# Binding the DUF2917 domain of a Burkholderiales protein

Our target today is a DUF2917 domain-containing protein from Burkholderiales.

Target sequence: MNSTHTLPIFQRLQGRASAGVKHQTKAMKKNELLSIARPLGYRIDCLQGGLWITQDGDSRDTLLSAGEHHIADGRTRLIVQALEAGVVRIAARAT

We start from this minibinder: SKFYSKFRSFIHELLEVAQKNPEGYKEKAKETKEKMIEMAKEVEESDEEEEKEMFLGFVGKFVNSDDIDEVVTIWHNYRLARNR

Structure prediction before any mutation:
């Protein structure tokens, strides 16, 4: 059924699939900034408080209330500003 | 407007210095005010009449500010007015 080469390959593929989603949750103080250099495809959730999200060179501002999210659609640096003390969740892959 | 994202970028850089390197705030603020004044000259020459008064008003308030809390307030009010 399995050779020595087959068993390591199966474990590696399983581990890579399970580790493919990465995310962080961070408490932010009022007016604190957080930047993401390569934000394309990231998902940003406002778990508590309010967030103001922008990308360099893009004149659009995105305002998030608690329970809302944003999917980054550009390649330029993304900046999150906390409008009040709160909590942000950032995922490198949109879900 | 093309001027808005440039103004925003200057403010973001200043806020970042205030957060990560407070000792550098005064020098960065001086640099930022100089950049804003130079850009105000470009705004005065632009055909964007609707936003011109808001940009120039913001620059005037920002140039006369003394600390980060005042800057944040001025910038927040400007963003709210622009997004009406």
């Amino acid at each position: 059924m399995n050779s020595t080469h087959t068993l390591p390959i199966f474990q590696r593929l399983q581990g890579r699939a399970s580790a493919g989603v990465k995310h962080q949750t961070k408490a932010m103080k009022k007016n604190e900034l957080l930047s993401i250099a390569r934000p394309l495809g990231y998902r940003i959730d406002c778990l508590q408080g309010g967030l103001w999200i922008t990308q360099d060179g893009d004149s659009r501002d995105t305002l998030l209330s608690a329970g809302e999210h944003h999917i980054a659609d550009g390649r330029t640096r993304l900046i999150v500003q906390a409008l009040e003390a709160g909590v942000v969740r950032i995922a490198a892959r949109a879900t | 407007s093309k001027f808005y994202s440039k103004f925003r970028s200057f403010i973001h850089e200043l806020l970042e210095v205030a957060q990560k390197n407070p000792e550098g705030y005064k020098e960065k603020a001086k640099e930022t005010k100089e950049k804003m004044i130079e850009m105000a000259k470009e705004v005065e020459e632009s055909d964007e009449e609707e936003e011109k008064e808001m940009f120039l008003g913001f620059v005037g308030k920002f140039v006369n500010s003394d600390d980060i809390d005042e800057v944040v307030t001025i910038w927040h009010n400007y963003r709210l007015a622009r997004n009406r």

Every structure and every verdict you are about to hear comes out of structure prediction; nobody has measured any of it.

## Helix 1 and the target's acidic loop

The opening candidate carries a single edit on the binder's helix 1, R8Q. Introduced into this binder, R8Q is predicted to be a setback for binding, so the template stays as it is. In the template, R8 reaches into the target's loop: it forms a salt bridge with D61, its side chain hydrogen-bonds to the backbone of Q55 and D58, and it lies against T54. With Q8, the model no longer settles on an arrangement we can trust, so there are no new contacts to read. A likely reason is charge: glutamine is polar but neutral, and cannot form a salt bridge with D61.

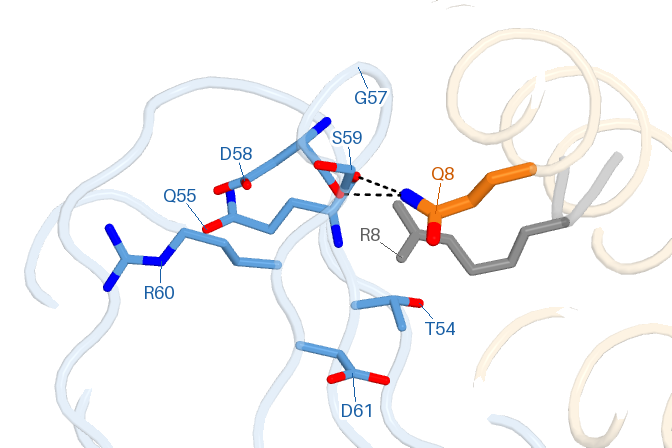
R8Q on the binder, with the old side chain in gray, the new one in orange and target residues including T54, Q55, D58 and D61 in blue. In every panel, a dashed line is a polar contact in that particular model; the text counts only contacts that most of the models share.

## Helix 4 above W52

Now to helix 4, near the binder's C-terminus, and a candidate with two edits, H76I + R79L. Relative to the template, the pair is expected to make the binder an equivalent binder of the target, and neither edit is kept. H76 only grazes the target's L83, and I76 does little more, lightly meeting N31, Q81 and L83. R79 lies on W52 and hydrogen-bonds to Q81; L79 keeps the W52 contact but loses the hydrogen bond. Nearby, the binder's R82 gains a salt bridge with D61 and N83 settles on W52. Those gains may offset the loss, though the pair cannot tell us how much each edit matters.

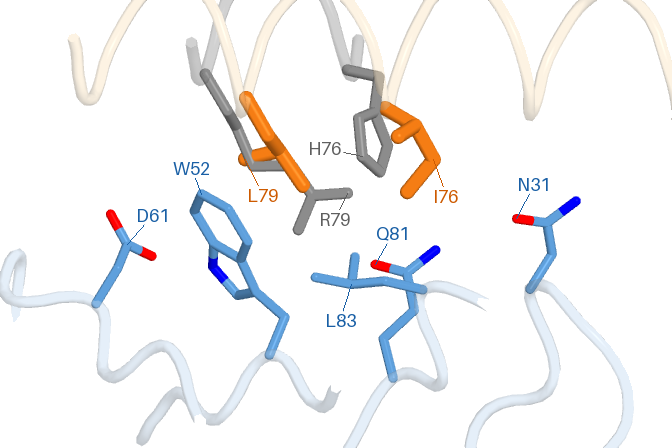
H76I + R79L on helix 4, with target residues N31, W52, D61, Q81 and L83.

## Along helix 1, from the loop to the strands

The next candidate pairs S5V, at the start of helix 1, with E38A on helix 2. Taken together, these edits may well let the binder hold the target more tightly than the template does, by the model's reckoning, and both are carried forward. S5 sits against the target's G57. V5 keeps that contact and adds S59, which suggests that a small hydrophobic side chain fills this spot more fully than serine. Position 38 has no steady contact with the target before or after. The visible change is therefore at V5, but the edits were never separated, so E38A may also have a share.

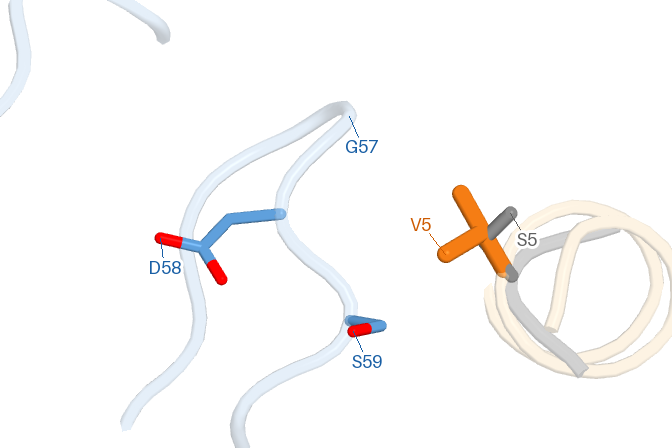
S5V beside target residues G57, D58 and S59, with the old binder laid onto the new pose.

One turn further along helix 1 comes S9E. The S9E change is predicted to hurt binding, and the template keeps its serine. S9 makes no steady contact with the target, and E9 manages only a light touch on G57. This stretch of the target also holds D56, D58 and D61, all normally negative. Bringing another negative charge close to them probably costs more than one faint contact returns.

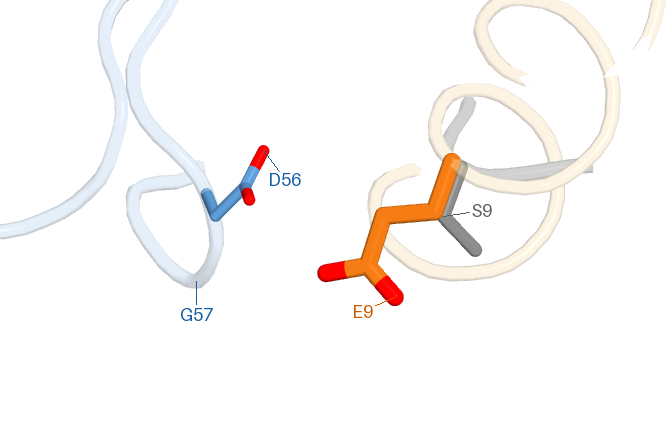
S9E facing target residues D56 and G57.

Two helix 1 residues change at once in the next candidate: Y4N + H12L in the binder, a pair predicted to weaken binding to the target by a large margin. The template is unchanged. Before the edits, Y4 packs against D61 and hydrogen-bonds to it, while H12 rests on T54 and I79, out on the strands. Afterwards the model gives no dependable placement for either new residue. Asparagine is smaller than tyrosine and has no aromatic ring, and leucine has neither the ring nor the polarity of histidine. Either loss could contribute, and this candidate cannot say which one matters more.

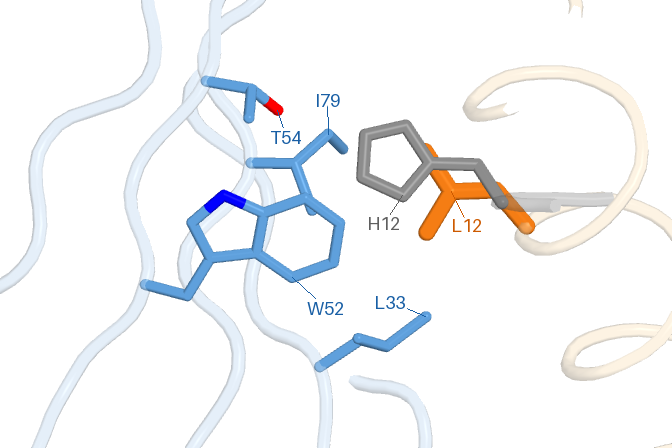
H12L on helix 1, with target residues L33, W52, T54 and I79.

Still on helix 1, next to the target's strands, we try E16M. Introduced into this binder, E16M is predicted to be an improvement for binding, and it joins the template. E16 has only marginal contact with L33 and R77. M16 lies firmly against L33 and I79, two hydrophobic residues. The inference is simple: an uncharged, flexible, greasy side chain suits this patch better than a charged one, even with R77 close by.

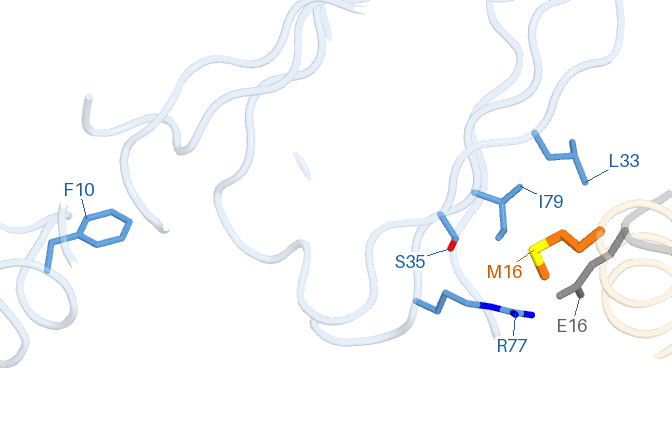
E16M beside target residues including L33, R77 and I79.

## The end of helix 4, then the L33 strand

At the far end of helix 4, two neighbors change together: R82P + N83Q. Relative to the template, the double edit is modelled as a poorer binder of the target, and it is set aside. The starting contacts are thin, with R82 just reaching S59 and N83 just reaching W52. Both disappear in the new model. Proline is a poor fit within a helix, so it may disturb this last stretch, but the glutamine changed at the same time and the blame cannot be assigned.

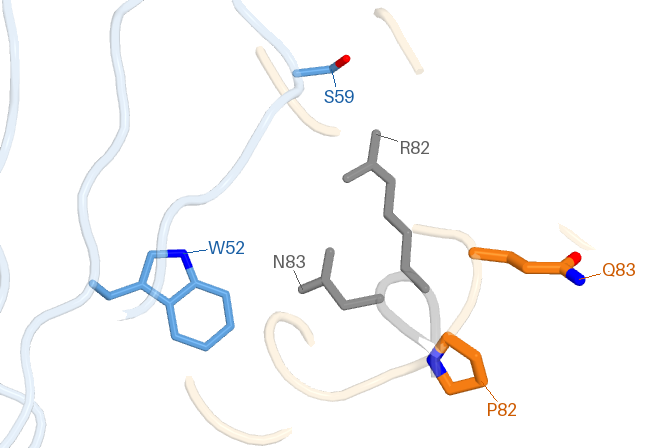
R82P + N83Q near target residues W52 and S59.

Back on helix 1, the next candidate carries L15V + Q19L, both facing the strand around L33. Taken together, they may well leave the binder holding the target much less tightly than the template, according to the prediction, and they are not adopted. V15 still packs on L33, as L15 did. Q19 had hydrogen-bonded through its side chain to the backbone of L33; L19 cannot, and lies on E32 instead. Elsewhere R8 gains contacts with W52 and the backbone of R60, and H12 also reaches W52, while R79 leaves it. The lost hydrogen bond is a plausible cost, but the smaller valine may add to it.

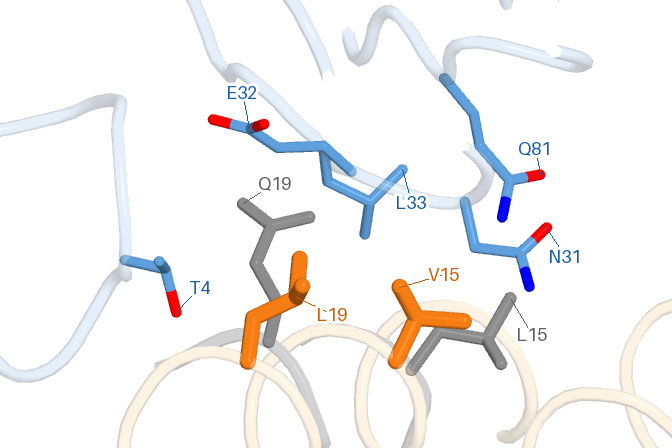
L15V + Q19L near target residues including N31, E32 and L33, with the old binder laid onto the new pose.

## Helix 4 across W52 and N31

We return to position 79 with R79M alone. The R79M change is predicted to be neutral for binding, so the arginine remains in the template. R79 lies on W52 and hydrogen-bonds to Q81. M79 keeps its place on W52 but gives up the hydrogen bond, and the binder's W75 picks up one to Q81 instead. That exchange may be why the balance holds: methionine is long and hydrophobic enough to cover the tryptophan, and Q81 still has a partner.

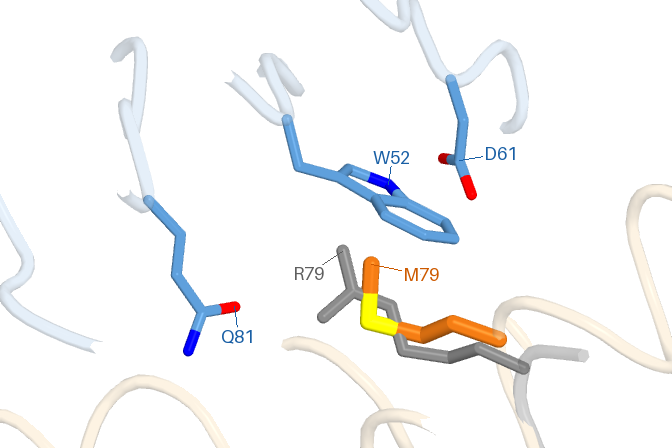
R79M over target residues W52, D61 and Q81.

Two more helix 4 positions change in the next candidate, V72L + W75F in the binder, which the model expects to strengthen binding to the target by a wide margin. Both edits go into the template. L72 packs on N31 just as V72 did. The clearer change is at position 75, where the tryptophan only skims Q81 but the phenylalanine packs on W52. R8 also comes onto W52, and R79 onto L63. A smaller aromatic side chain may fit better against W52, but the larger leucine at 72 arrived with it, so the credit stays shared.

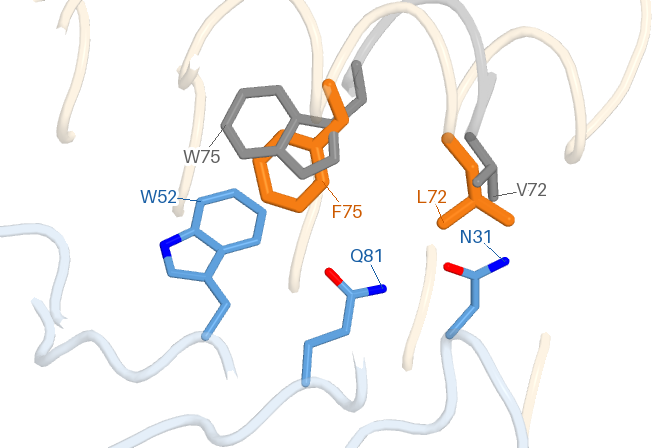
V72L + W75F with target residues N31, W52 and Q81.

In this new template H76 has a fuller role, and the next edit is H76N. Introduced into this binder, H76N is predicted to be a setback for binding, and the histidine stays. H76 now packs on W52 and hydrogen-bonds to Q81. N76 does neither and merely grazes L83, and R8 loses its contact with W52 too. Asparagine is polar but has no ring to lay on the tryptophan, which probably explains at least part of the loss.

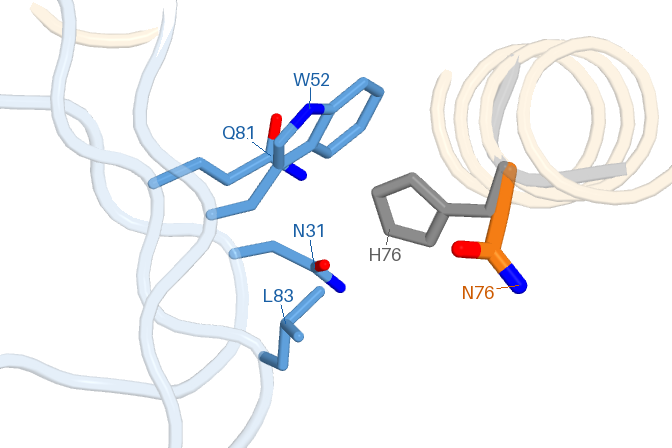
H76N among target residues N31, W52, Q81 and L83.

## Positions away from the target

The binder's final residue, in the loop after helix 4, is edited next: R84Q. Relative to the template, R84Q is computed to be an equivalent binder of the target, and it is not carried forward. Neither side chain has a steady contact with the target. Losing a positive charge here seems to matter little, as we might expect for a residue that stays clear of the interface.

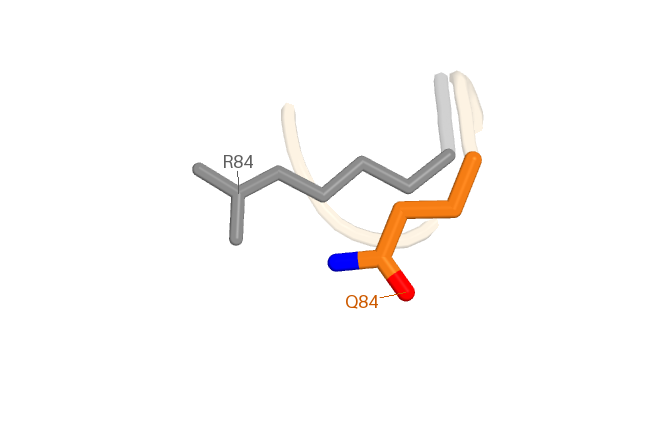
R84Q at the end of the binder, with no target residue close enough to be drawn.

Helix 3 is also away from the target, and there the edit is M54L. Taken alone, the M54L variant may well bind the target far less tightly than the template, the prediction says, so M54 stays. Neither the methionine nor the leucine has a steady target contact, and no other contact is seen to change. The interface simply does not explain this result.

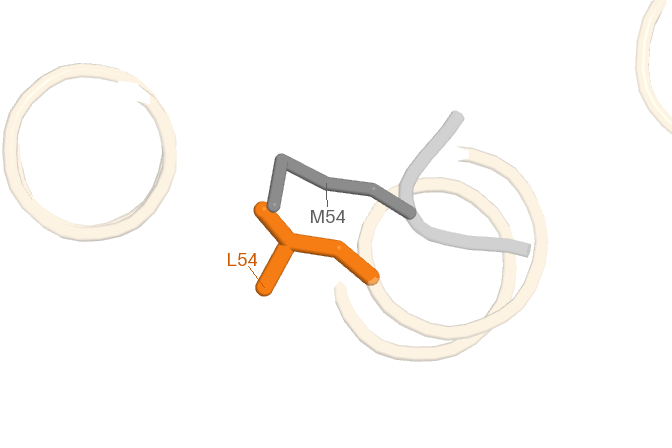
M54L on helix 3, with no target residue close enough to be drawn.

## Helix 4 again, and a glycine on helix 3

Position 79 comes up once more, now as R79K. The R79K change is predicted to hurt binding, and the template keeps its arginine. In this template R79 packs on W52, D61 and L63. K79 holds on to W52 and gains a hydrogen bond to Q81, but loses the other two. R8, F75 and H76 all come off W52 as well. Both side chains are positively charged, so charge alone does not appear to be enough; arginine's larger end group may cover this surface better.

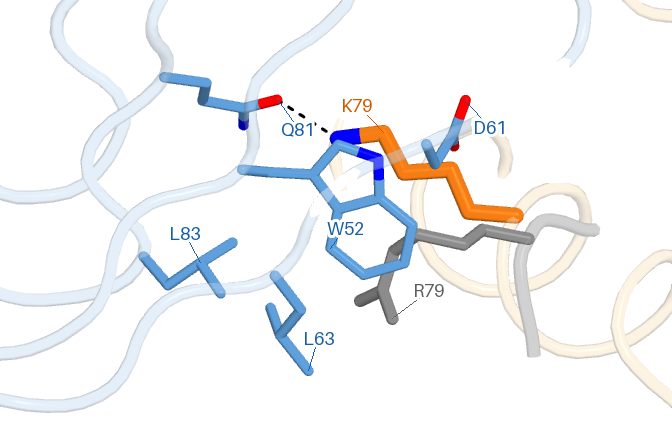
R79K over target residues including W52, D61, L63 and Q81.

The following candidate joins G57D, on the binder's own helix 3, to L72M on helix 4: G57D + L72M in the binder, predicted to weaken binding to the target severely. Neither is kept. M72 packs on the target's N31, as L72 did, and position 57 of the binder has no steady target contact with either residue. The contacts leave the drop unexplained, and the edits cannot be told apart.

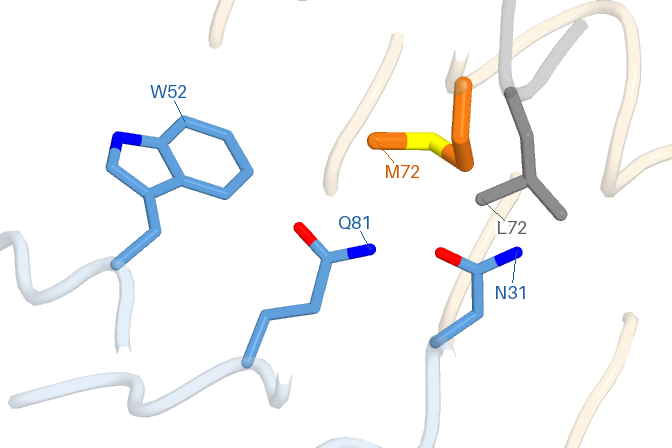
L72M on helix 4 beside target residues N31, W52 and Q81.

## Both helices around the W52 surface

We go back to the start of helix 1 for Y4F. Introduced into this binder, Y4F is predicted to be an improvement for binding, and it enters the template. On paper that is surprising. Y4 packs on D61 and hydrogen-bonds to it, whereas F4, lacking the hydroxyl, has no steady target contact. The gains are on helix 4: Y78 packs on W52, R79 reaches L83, and H76 trades its hydrogen bond to Q81 for one to N31. R8 leaves W52, and R79 leaves D61. The benefit may come from this resettling rather than from F4 itself.

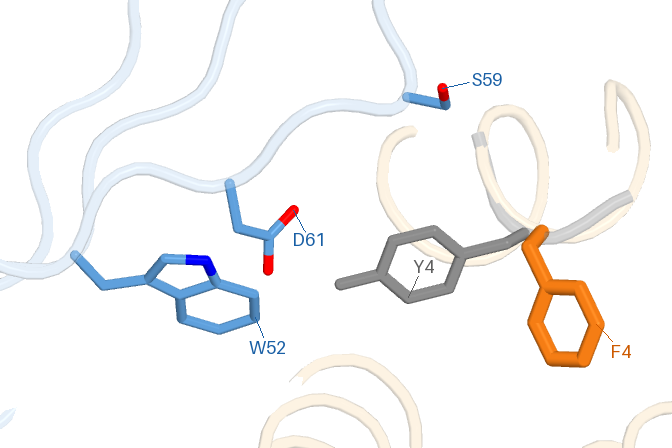
Y4F near target residues W52, S59 and D61.

One edit on each main helix makes the next candidate, L15V + F75M. Relative to the template, the pair is predicted to make the binder a poorer binder of the target, and both original residues stay. V15 still packs on L33 and M75 still packs on W52. Around them, F4 reaches W52, H12 reaches L33 and D69 hydrogen-bonds to N31, but R8 loses its salt bridge with D61, H76 its hydrogen bond to N31, and Y78 its place on W52. Valine is smaller than leucine and methionine is not aromatic; either could loosen the fit.

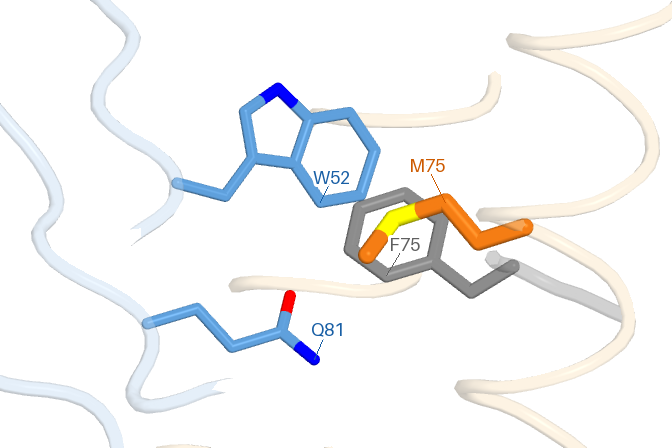
F75M against target residues W52 and Q81, with the old binder laid onto the new pose.

Next come two helix 4 edits, H76A + R82Y. Taken together, they may well leave the binder holding the target about as tightly as the template, as far as the model can tell, and the template does not change. H76 loses its hydrogen bond to N31, since alanine has nothing to offer in its place. R82 had hydrogen-bonded through its side chain to the backbone of S59; Y82 only brushes that residue. R8 gives up its salt bridge with D61 but packs on W52. That new contact may compensate in part, though the contacts do not fully account for so even a result.

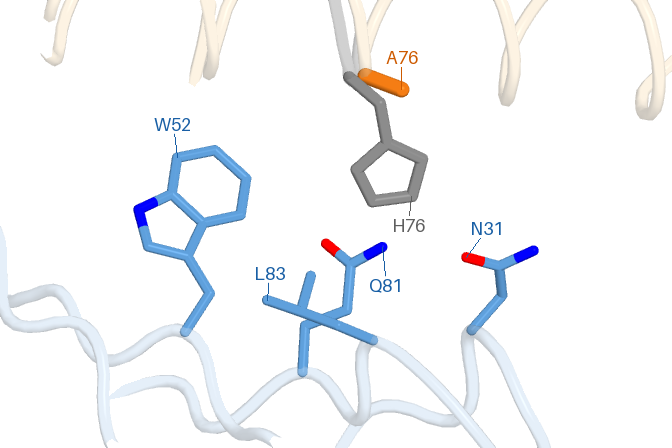
H76A among target residues N31, W52, Q81 and L83.

Finally for helix 1, we have S9A + L15E. The combined change is predicted to hurt binding badly, and it is rejected. S9 lightly touches D56, and L15 packs on L33. With both edits in place, the model offers no reliable pose. A charged glutamate is a poor match for hydrophobic L33, which makes L15E a reasonable suspect, but S9A changed too and was never tried alone.

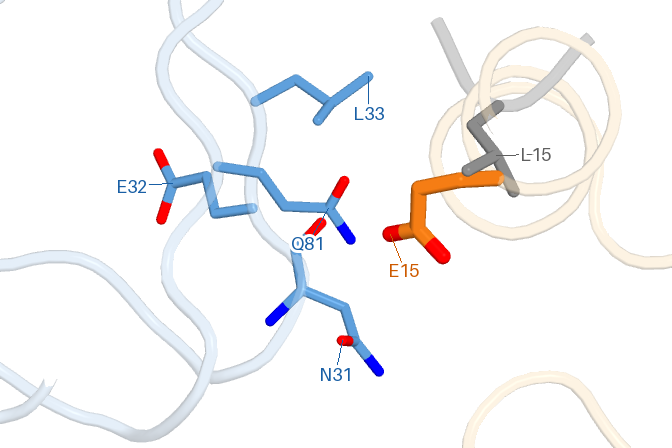
L15E beside target residues N31, E32, L33 and Q81.

## What this target wants from a binder

The best design overall is the template as Y4F left it, with Y4F + S5V + E16M + E38A + V72L + W75F, and it is predicted to bind far better than the starting design.

Final binder sequence: SKFFVKFRSFIHELLMVAQKNPEGYKEKAKETKEKMIAMAKEVEESDEEEEKEMFLGFVGKFVNSDDIDEVLTIFHNYRLARNR

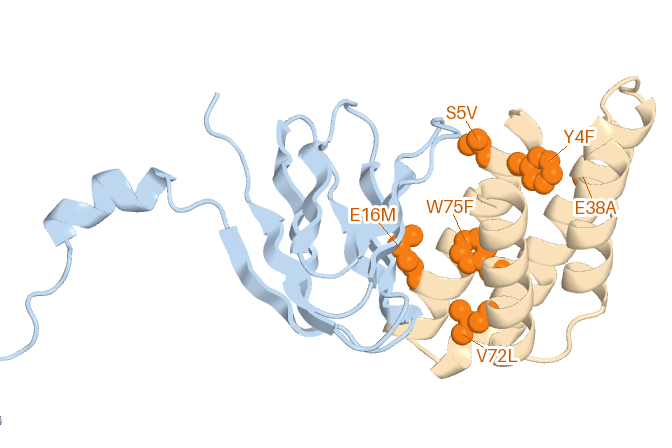
The whole final complex, with the target in pale blue, the binder in pale orange and the side chains that differ from the start as orange spheres.

The predictions favor two helices working side by side. On helix 1, they favor an arginine at position 8 to answer D61 in the target's loop, and no added negative charge at position 9. A small hydrophobic residue looks right at position 5, though S5V was only tested with E38A. Against L33 and I79, a greasy side chain at 16 is favored over a charged one. Leucine at 15 and glutamine at 19 look worth keeping, but their replacements were only tried in pairs.

On helix 4, W52 is the surface to cover. Phenylalanine at 75 and leucine at 72 are favored as a pair. Arginine at 79 is the safest choice: leucine, tested with H76I, and methionine came out even in earlier templates, while lysine did worse in a later one. Position 76 depends on its surroundings, since asparagine cost binding when the histidine lay on W52, yet isoleucine and alanine were tolerated in pairs made in other templates. Proline at 82 is best avoided, with the caution that N83Q came with it.

Two cautions remain. Y4F is predicted to help even though it gives up a direct contact, so a hydrogen bond is not always worth defending. And M54L, far from the target, is predicted to be very costly, so residues outside the interface deserve care too.